The binding site on this DUF3553 domain-containing protein from a Deltaproteobacteria bacterium poses a mixed chemical problem. Acidic side chains, which are costly to strip of water, lie beside aliphatic ones, and much of the surface consists of loops. The binder is an antibody Fv, numbered sequentially along each chain. All structures and binding effects described here are computed and would need confirmation by experiment.

Target sequence: MLDRSLGGIRCLTVRRIAHHGGYLPGKLGGTIRYTTENLGRTLVRVDFDSGESLMVLPDDVILDADPEHNVGDGA

Starting Fv: VH: QVQLVQSGAEVKKPGSSVKVSCKASGGTFTDYRYHWVRQAPGQGLEWIGRIVPEDGKTNYNQKFKGRATITADKSTSTAYMELSSLRSEDTAVYYCARGKYSTPGFLHYWGQGTLVTVSS VL: QIQLTQSPSSLSASVGDRVTITCSASSSVRLMYWYQQKPGKAPKAWIYYTPLLESGVPSRFSGSGSGTDYTLTISSLQPEDFATYYCQQYSSGLWTFGGGTKVEIK

Here is the predicted structure of the unmutated complex.
Amino acid sequence: MLDRSLGGIRCLTVRRIAHHGGYLPGKLGGTIRYTTENLGRTLVRVDFDSGESLMVLPDDVILDADPEHNVGDGA
Amino acid sequence: QVQLVQSGAEVKKPGSSVKVSCKASGGTFTDYRYHWVRQAPGQGLEWIGRIVPEDGKTNYNQKFKGRATITADKSTSTAYMELSSLRSEDTAVYYCARGKYSTPGFLHYWGQGTLVTVSS
Amino acid sequence: QIQLTQSPSSLSASVGDRVTITCSASSSVRLMYWYQQKPGKAPKAWIYYTPLLESGVPSRFSGSGSGTDYTLTISSLQPEDFATYYCQQYSSGLWTFGGGTKVEIK
């Protein structure tokens, strides 16, 4: 079941994100399309500005960036 | 695991000041932001301010600007909040709180609270 | 600065009831956060980014809303859910809490 309540919200990657097709850099922007549950975990569908459309974990992205927060530093 | 341990309860007279400490463990102290939130008896939560320990920069709720001073000591991994010109209305439990790195707008971890009682 | 108004301020409900708590913002916000607090304890992180449940939060809880109107819903109230719930928003370097909603045993 897809939840679209975050649809259209902008996000940024927290750090470099590995996926089957390569890597996304930190601080990469994207638009959330929906969330879903898989085996008790929330997954987030994001259309990234780089062109990829991927499922990520909520902790892989920041929706509420603080200007003084070091987005994309990793860790 | 993340732990925020606060200093003990205090009884203060009007016009004085109080300084509450919050010792943090779990993770690298300078990677996070530390918040102070208070709660008067029977009342709701009220945000006081936040510090960035790495460079000491702060944001304050306008209500407390000029009376609250939030600081951090990197060598001891401790955040502090000092409130001056105390009044009876400042009687409250004072909490320190920290978020996760990935959700800075949300306060995941809270100290046990420090009761500050202001009475004449 | 954005003000958050929760309603009701308190409610009485029975185990098994559906409970809905509202949080209204004085101007539009993007995201809403919720905390649960029991007497004598610090608040607990509960719901974030509007609908997402913090780890360990039961699936009977849900969050929804957009713009100025947000809700927390408990689909079937359980004994451990009797607590005070606070909404919170973050924008422009400022954090604001709602006044809280106390959920009591009927």

Binder residues are labelled heavy or light, and unlabelled residues belong to the target. Initially, heavy R33 and R50 face the stretch from D66 to H69, CDR-H3 reaches V14, D59, I62 and D64, and the light chain covers L6, L63 and D64. Each design mutates the parent sequence, meaning the best one so far.

## Design 1

Heavy T103R with heavy G105T: predicted binding improves over the starting Fv. In CDR-H3, heavy T103 only grazes D64, whereas arginine forms a salt bridge with D59. Heavy T105 hydrogen-bonds to D64, as the glycine backbone did, and adds packing. New salt bridges also join heavy K57 to E68 and light R30 to D64. Better charge pairing is a plausible cause, although neither mutation is isolated. Both are carried forward.

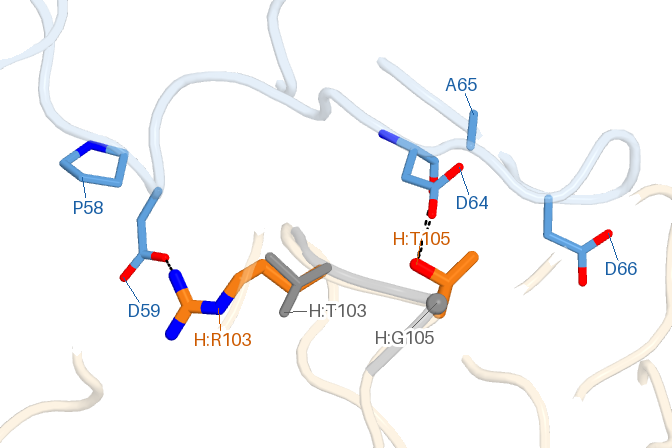
Heavy T103R and G105T near D59 and D64, with old side chains gray, new ones orange and target residues blue. In every panel, a dashed line is a polar contact in that particular model; only those that persist from model to model count as bonds in the text.

## Design 2

The variant with heavy Y101F and P104K is predicted to bind far more weakly. Heavy F101 still rests on V14 but lacks the tyrosine's hydrogen bonds to H69 and N70. Heavy K104 keeps the proline's H69 contact and loses I62. The Fv shifts, breaking the salt bridge from heavy R50 to D66. Losing either the hydroxyl or the proline's rigidity could unsettle CDR-H3.

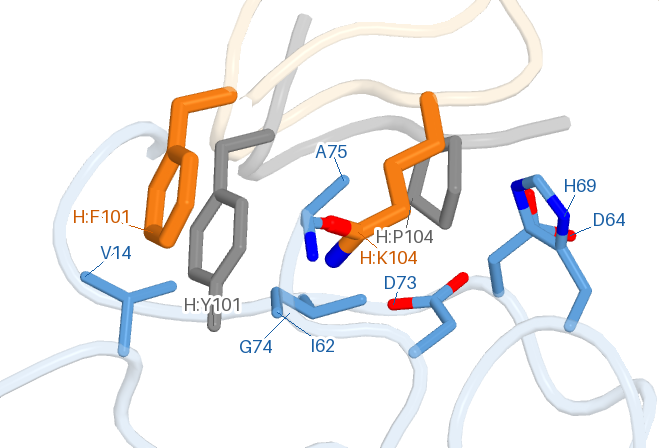
Heavy Y101F and P104K near V14, I62 and H69.

## Design 3

For heavy Y101L with heavy R103I, the prediction is greatly reduced binding. Leucine gives up the contacts with V14, H69 and N70 and merely brushes I62. Isoleucine cannot form the D59 salt bridge, and heavy T105 loses its hydrogen bond to D64. Aliphatic groups seem poor replacements for this pair's polar contacts.

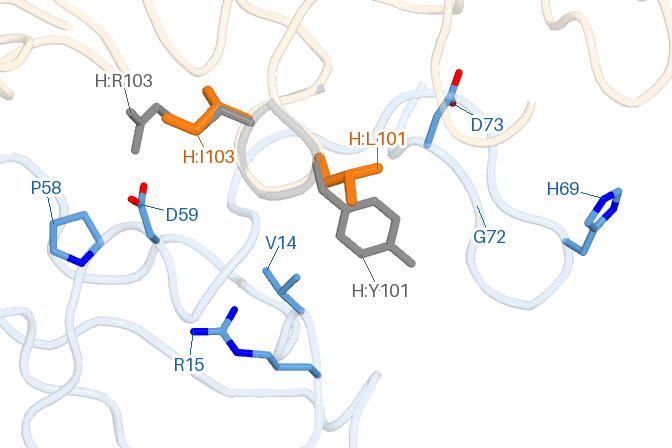
Heavy Y101L and R103I near V14, D59 and H69.

## Design 4

Light R30K: computed binding improves over the parent sequence. This CDR-L1 residue keeps its hydrogen bond to the L63 backbone and exchanges a D64 salt bridge for packing against I9. The slimmer cation may fit better, but the contacts do not clearly explain the gain. The mutation is retained.

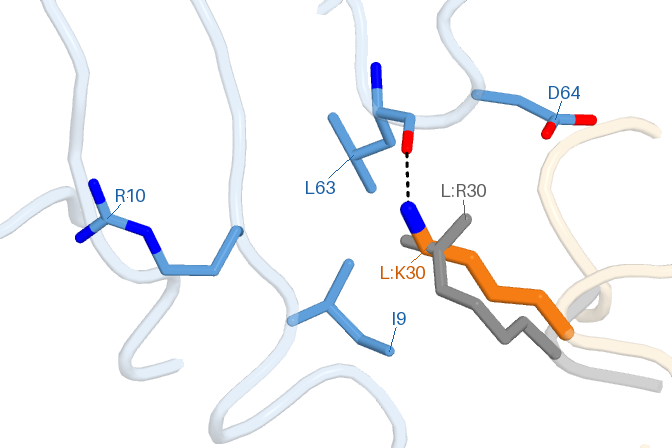
Light R30K near I9, L63 and D64.

## Design 5

On the updated parent sequence, the heavy Y101L and R103I variant is again expected to bind far more weakly. Heavy L101 preserves the backbone hydrogen bond to H69, but the ring's packing, the N70 hydrogen bond and the D59 salt bridge disappear. Backbone contact apparently cannot compensate for these losses.

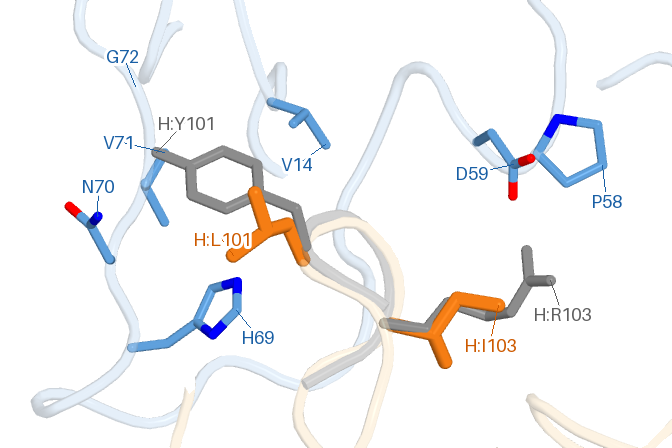
Heavy Y101L and R103I near V14, D59, H69 and N70.

## Design 6

Heavy P104F with light K30Q is predicted to reduce binding sharply. Phenylalanine retains the proline's I62 contact but not H69, while glutamine stays against I9 without bonding to the L63 backbone. The Fv moves, and heavy R33, R50 and K57 each lose a contact with E68. Either mutation could be responsible.

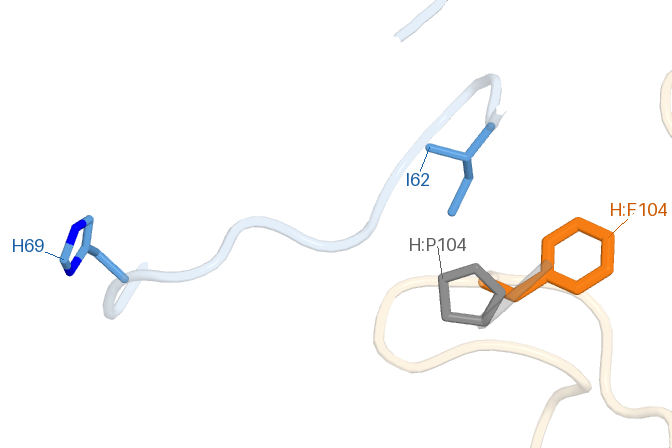
Heavy P104F near I62 and H69.

## Design 7

Heavy S102K with light P51V: modelled binding deteriorates greatly versus the parent sequence. Heavy S102 hydrogen-bonds to D59, whereas lysine lies against V14 and brings its charge close to R15. In CDR-L2, valine contacts L6 as proline did. The lost bond and likely repulsion implicate the lysine, although it is not tested alone.

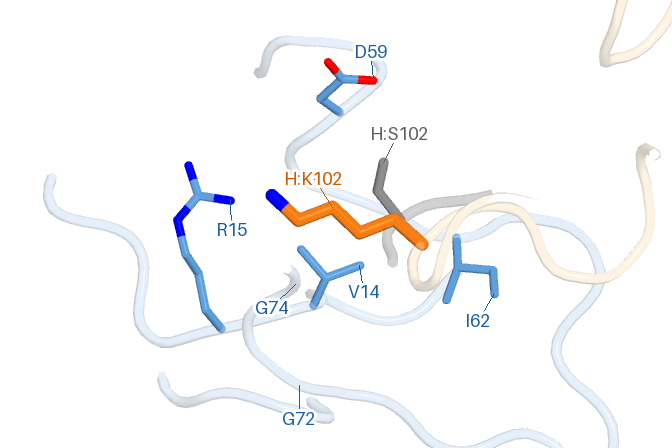
Heavy S102K near V14, R15 and D59.

## Design 8

Overall, the heavy R33Y and R50G variant is predicted to bind much more weakly. In CDR-H1, tyrosine trades a hydrogen bond to the E68 backbone for packing against N70 and V71. In CDR-H2, glycine forfeits the D66 salt bridge and E68 packing. The Fv repositions and heavy K57 leaves E68, suggesting that this acidic loop favors basic partners.

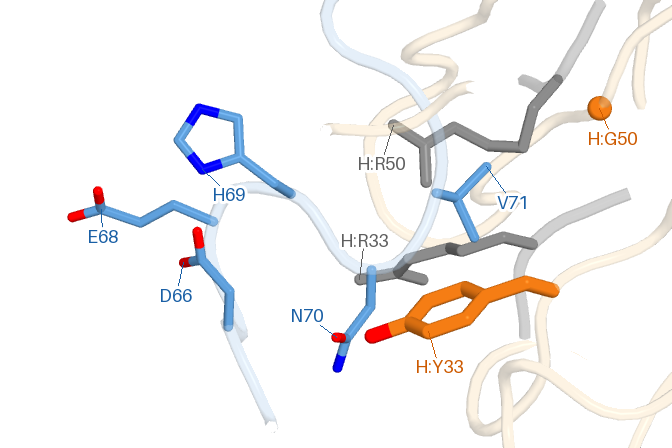
Heavy R33Y and R50G near D66, E68, N70 and V71.

## Design 9

For heavy V52N with heavy S102Y, the prediction is reduced binding. Asparagine in CDR-H2 loses most of the valine's contact with E68, and heavy D55 now lies near that like charge. Heavy Y102 rests on V14 without the serine's hydrogen bond to D59. Both changes may contribute.

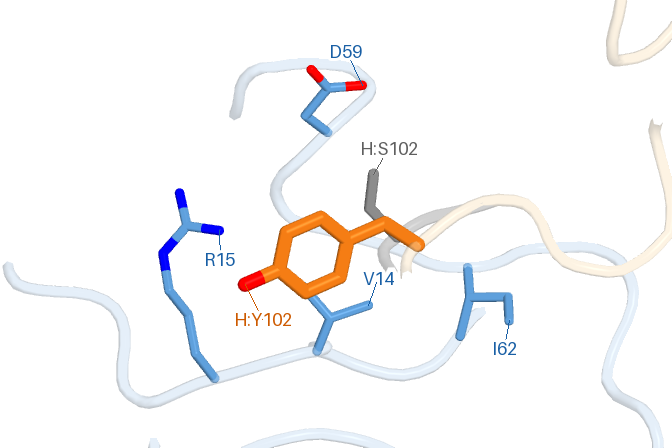
Heavy S102Y near V14, R15 and D59.

## Design 10

Light Y90L: predicted binding deteriorates versus the parent sequence. The CDR-L3 tyrosine packs against D66 and hydrogen-bonds to it, while leucine only skims D64, A65 and D66. Heavy T105 also loses its D64 hydrogen bond. A side chain lacking a donor probably offers these carboxylates little.

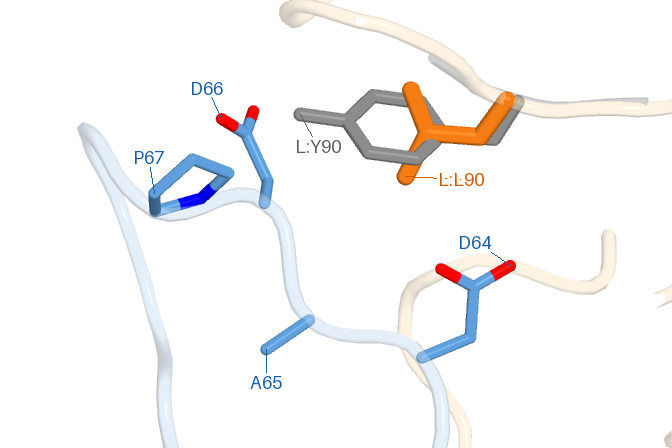
Light Y90L near D64, A65 and D66.

## Design 11

The variant with light P51K and Y90R is predicted to bind more strongly. Light K51 keeps the L6 contact and adds a D3 salt bridge and a T35 hydrogen bond. Light R90 forms salt bridges with D64 and D66 and bonds to the D64 backbone. Together these appear to outweigh heavy Y101 losing its H69 contacts. Both mutations join the parent sequence.

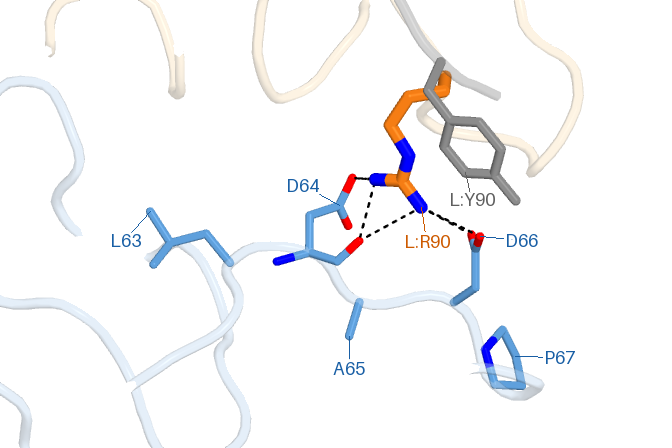
Light Y90R near D64 and D66.

## Design 12

Light R90M is computed to reduce binding greatly. Methionine is long but uncharged, and both salt bridges and the backbone hydrogen bond give way to glancing contact. This single mutation supports the inference that polar interactions matter more here than length.

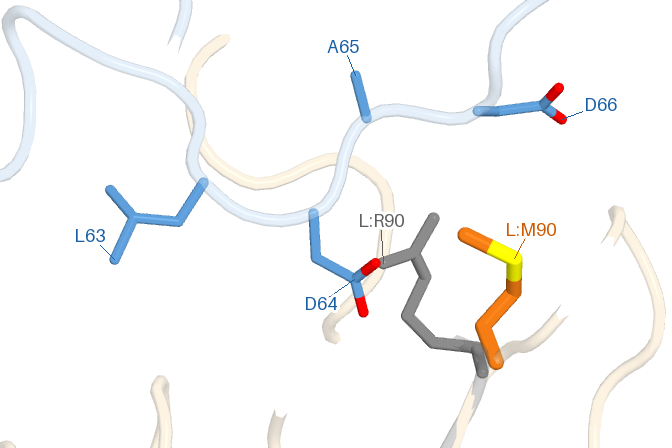
Light R90M near D64, A65 and D66.

## Design 13

Heavy Y101E with heavy P104W: expected binding falls far below that of the parent sequence. Glutamate abandons V14 and finds no stable partner, while tryptophan keeps I62 but loses H69. The Fv shifts and heavy S102 releases D59. Added negative charge, added bulk or both may disturb CDR-H3.

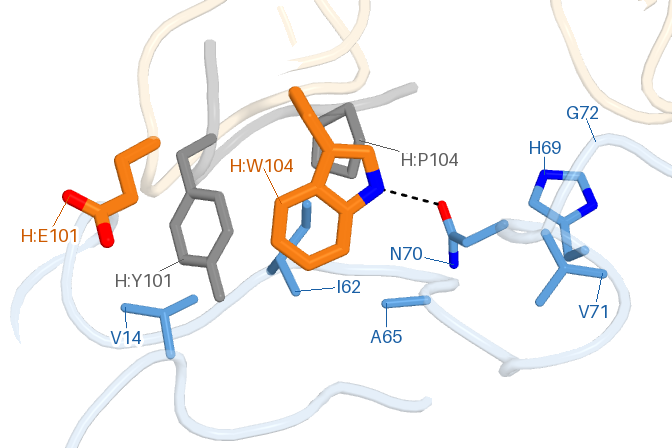
Heavy Y101E and P104W near V14, I62 and H69.

## Design 14

The light Y49I variant is predicted to bind far more weakly. Isoleucine in CDR-L2 packs against L6 and L63 but cannot reproduce the tyrosine's hydrogen bond to the L63 backbone. The Fv moves and light L31 loses L63, so the tyrosine probably helps align the light chain on this strand.

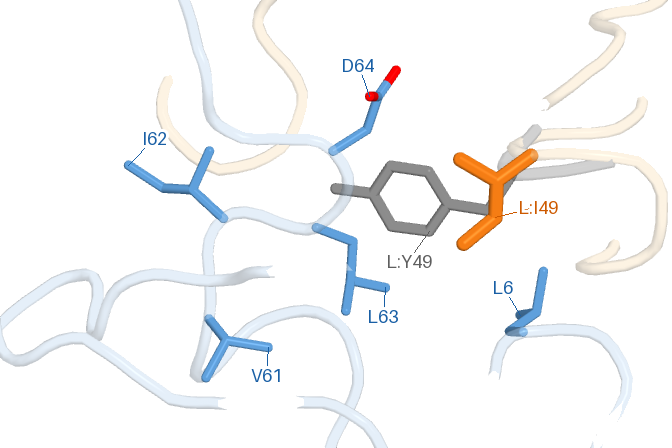
Light Y49I near L6 and L63.

## Design 15

For heavy R103G, the prediction is a large reduction in binding. The D59 salt bridge vanishes, the Fv shifts, and heavy S102 loses V14 and D59. Heavy K100 pairs with D59 instead, without rescuing the design. The arginine thus appears important in itself, although glycine's flexibility may add to the loss.

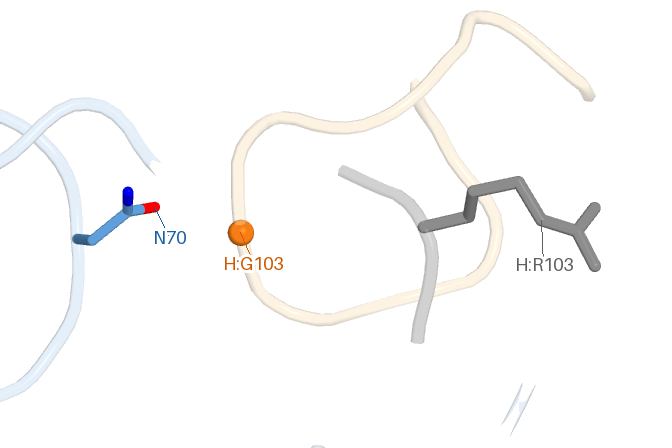
Heavy R103G with N70, the old binder overlaid on the new pose.

## Design 16

Heavy R33E with heavy K57A: predicted binding deteriorates severely. In the parent sequence, heavy R33 bonds to the E68 backbone and heavy K57, in CDR-H2, pairs with its carboxylate. The mutant cannot be placed reliably on the target, so repulsion from the acidic loop remains a conjecture.

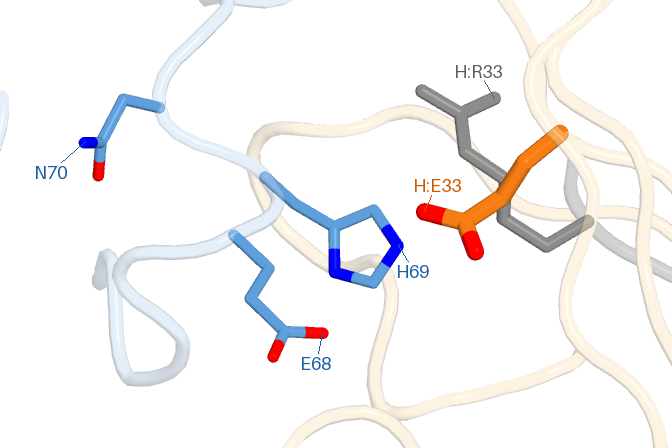
Heavy R33E with E68, H69 and N70.

## Design 17

The variant with heavy D31N and light Y48V is expected to bind much more weakly. Heavy position 31, in CDR-H1, makes no stable contact before or after, and the framework residue light Y48 has only a faint P58 contact to lose. Nevertheless, the Fv shifts and heavy R103 loses its D59 salt bridge. The mutated residues' own contacts do not explain this result.

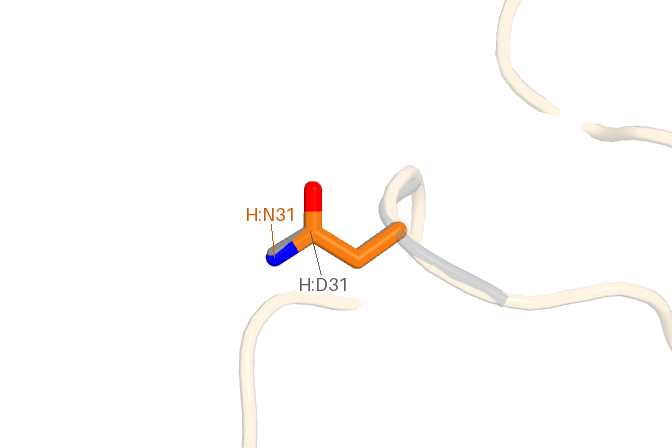
Heavy D31N, the old binder overlaid on the new pose, with no target residue close enough to draw.

## What the predictions favor

The best sequence is design 11, which carries heavy T103R and G105T and light R30K, P51K and Y90R. It is predicted to bind far better than the starting Fv, with a confidently modelled interface.

Final Fv: VH: QVQLVQSGAEVKKPGSSVKVSCKASGGTFTDYRYHWVRQAPGQGLEWIGRIVPEDGKTNYNQKFKGRATITADKSTSTAYMELSSLRSEDTAVYYCARGKYSRPTFLHYWGQGTLVTVSS VL: QIQLTQSPSSLSASVGDRVTITCSASSSVKLMYWYQQKPGKAPKAWIYYTKLLESGVPSRFSGSGSGTDYTLTISSLQPEDFATYYCQQRSSGLWTFGGGTKVEIK

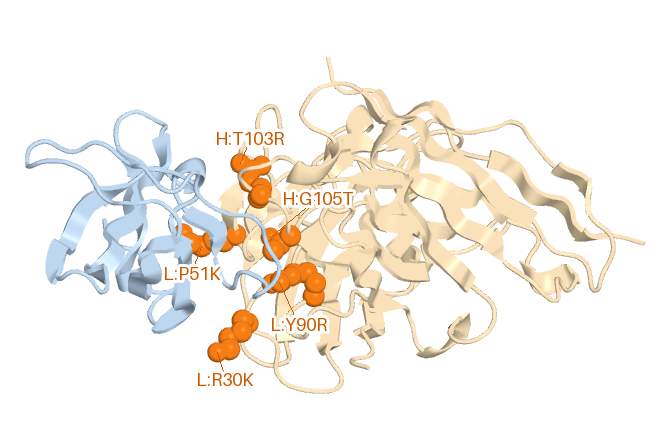
The final complex, with the target pale blue, the binder pale orange and side chains that differ from the start as orange spheres.

The predictions favor basic side chains placed against particular carboxylates: heavy R103 at D59, light R90 at D64 and D66, light K51 at D3, and heavy K57 at E68. Single mutations support the two arginines, whereas the evidence for these two lysines comes from paired changes. Lysine is also preferred to arginine at light position 30.

Hydrogen bonds and packing complete the modelled interface. Light Y49 and heavy R33 bond to the backbone at L63 and E68, respectively, and the small heavy S102 bonds to D59. Heavy Y101 covers V14, heavy P104 fits against I62 and H69, and light L31 and L52 supply aliphatic contacts.

The predictions disfavor replacing the polar contacts of light positions 49 and 90 or heavy position 103 with nonpolar residues. Less directly, paired mutations argue against replacing heavy Y101, enlarging heavy S102 or P104, or removing positive charge near E68. Added positive charge appears useful where it reaches an acidic partner, and is best kept away from R15.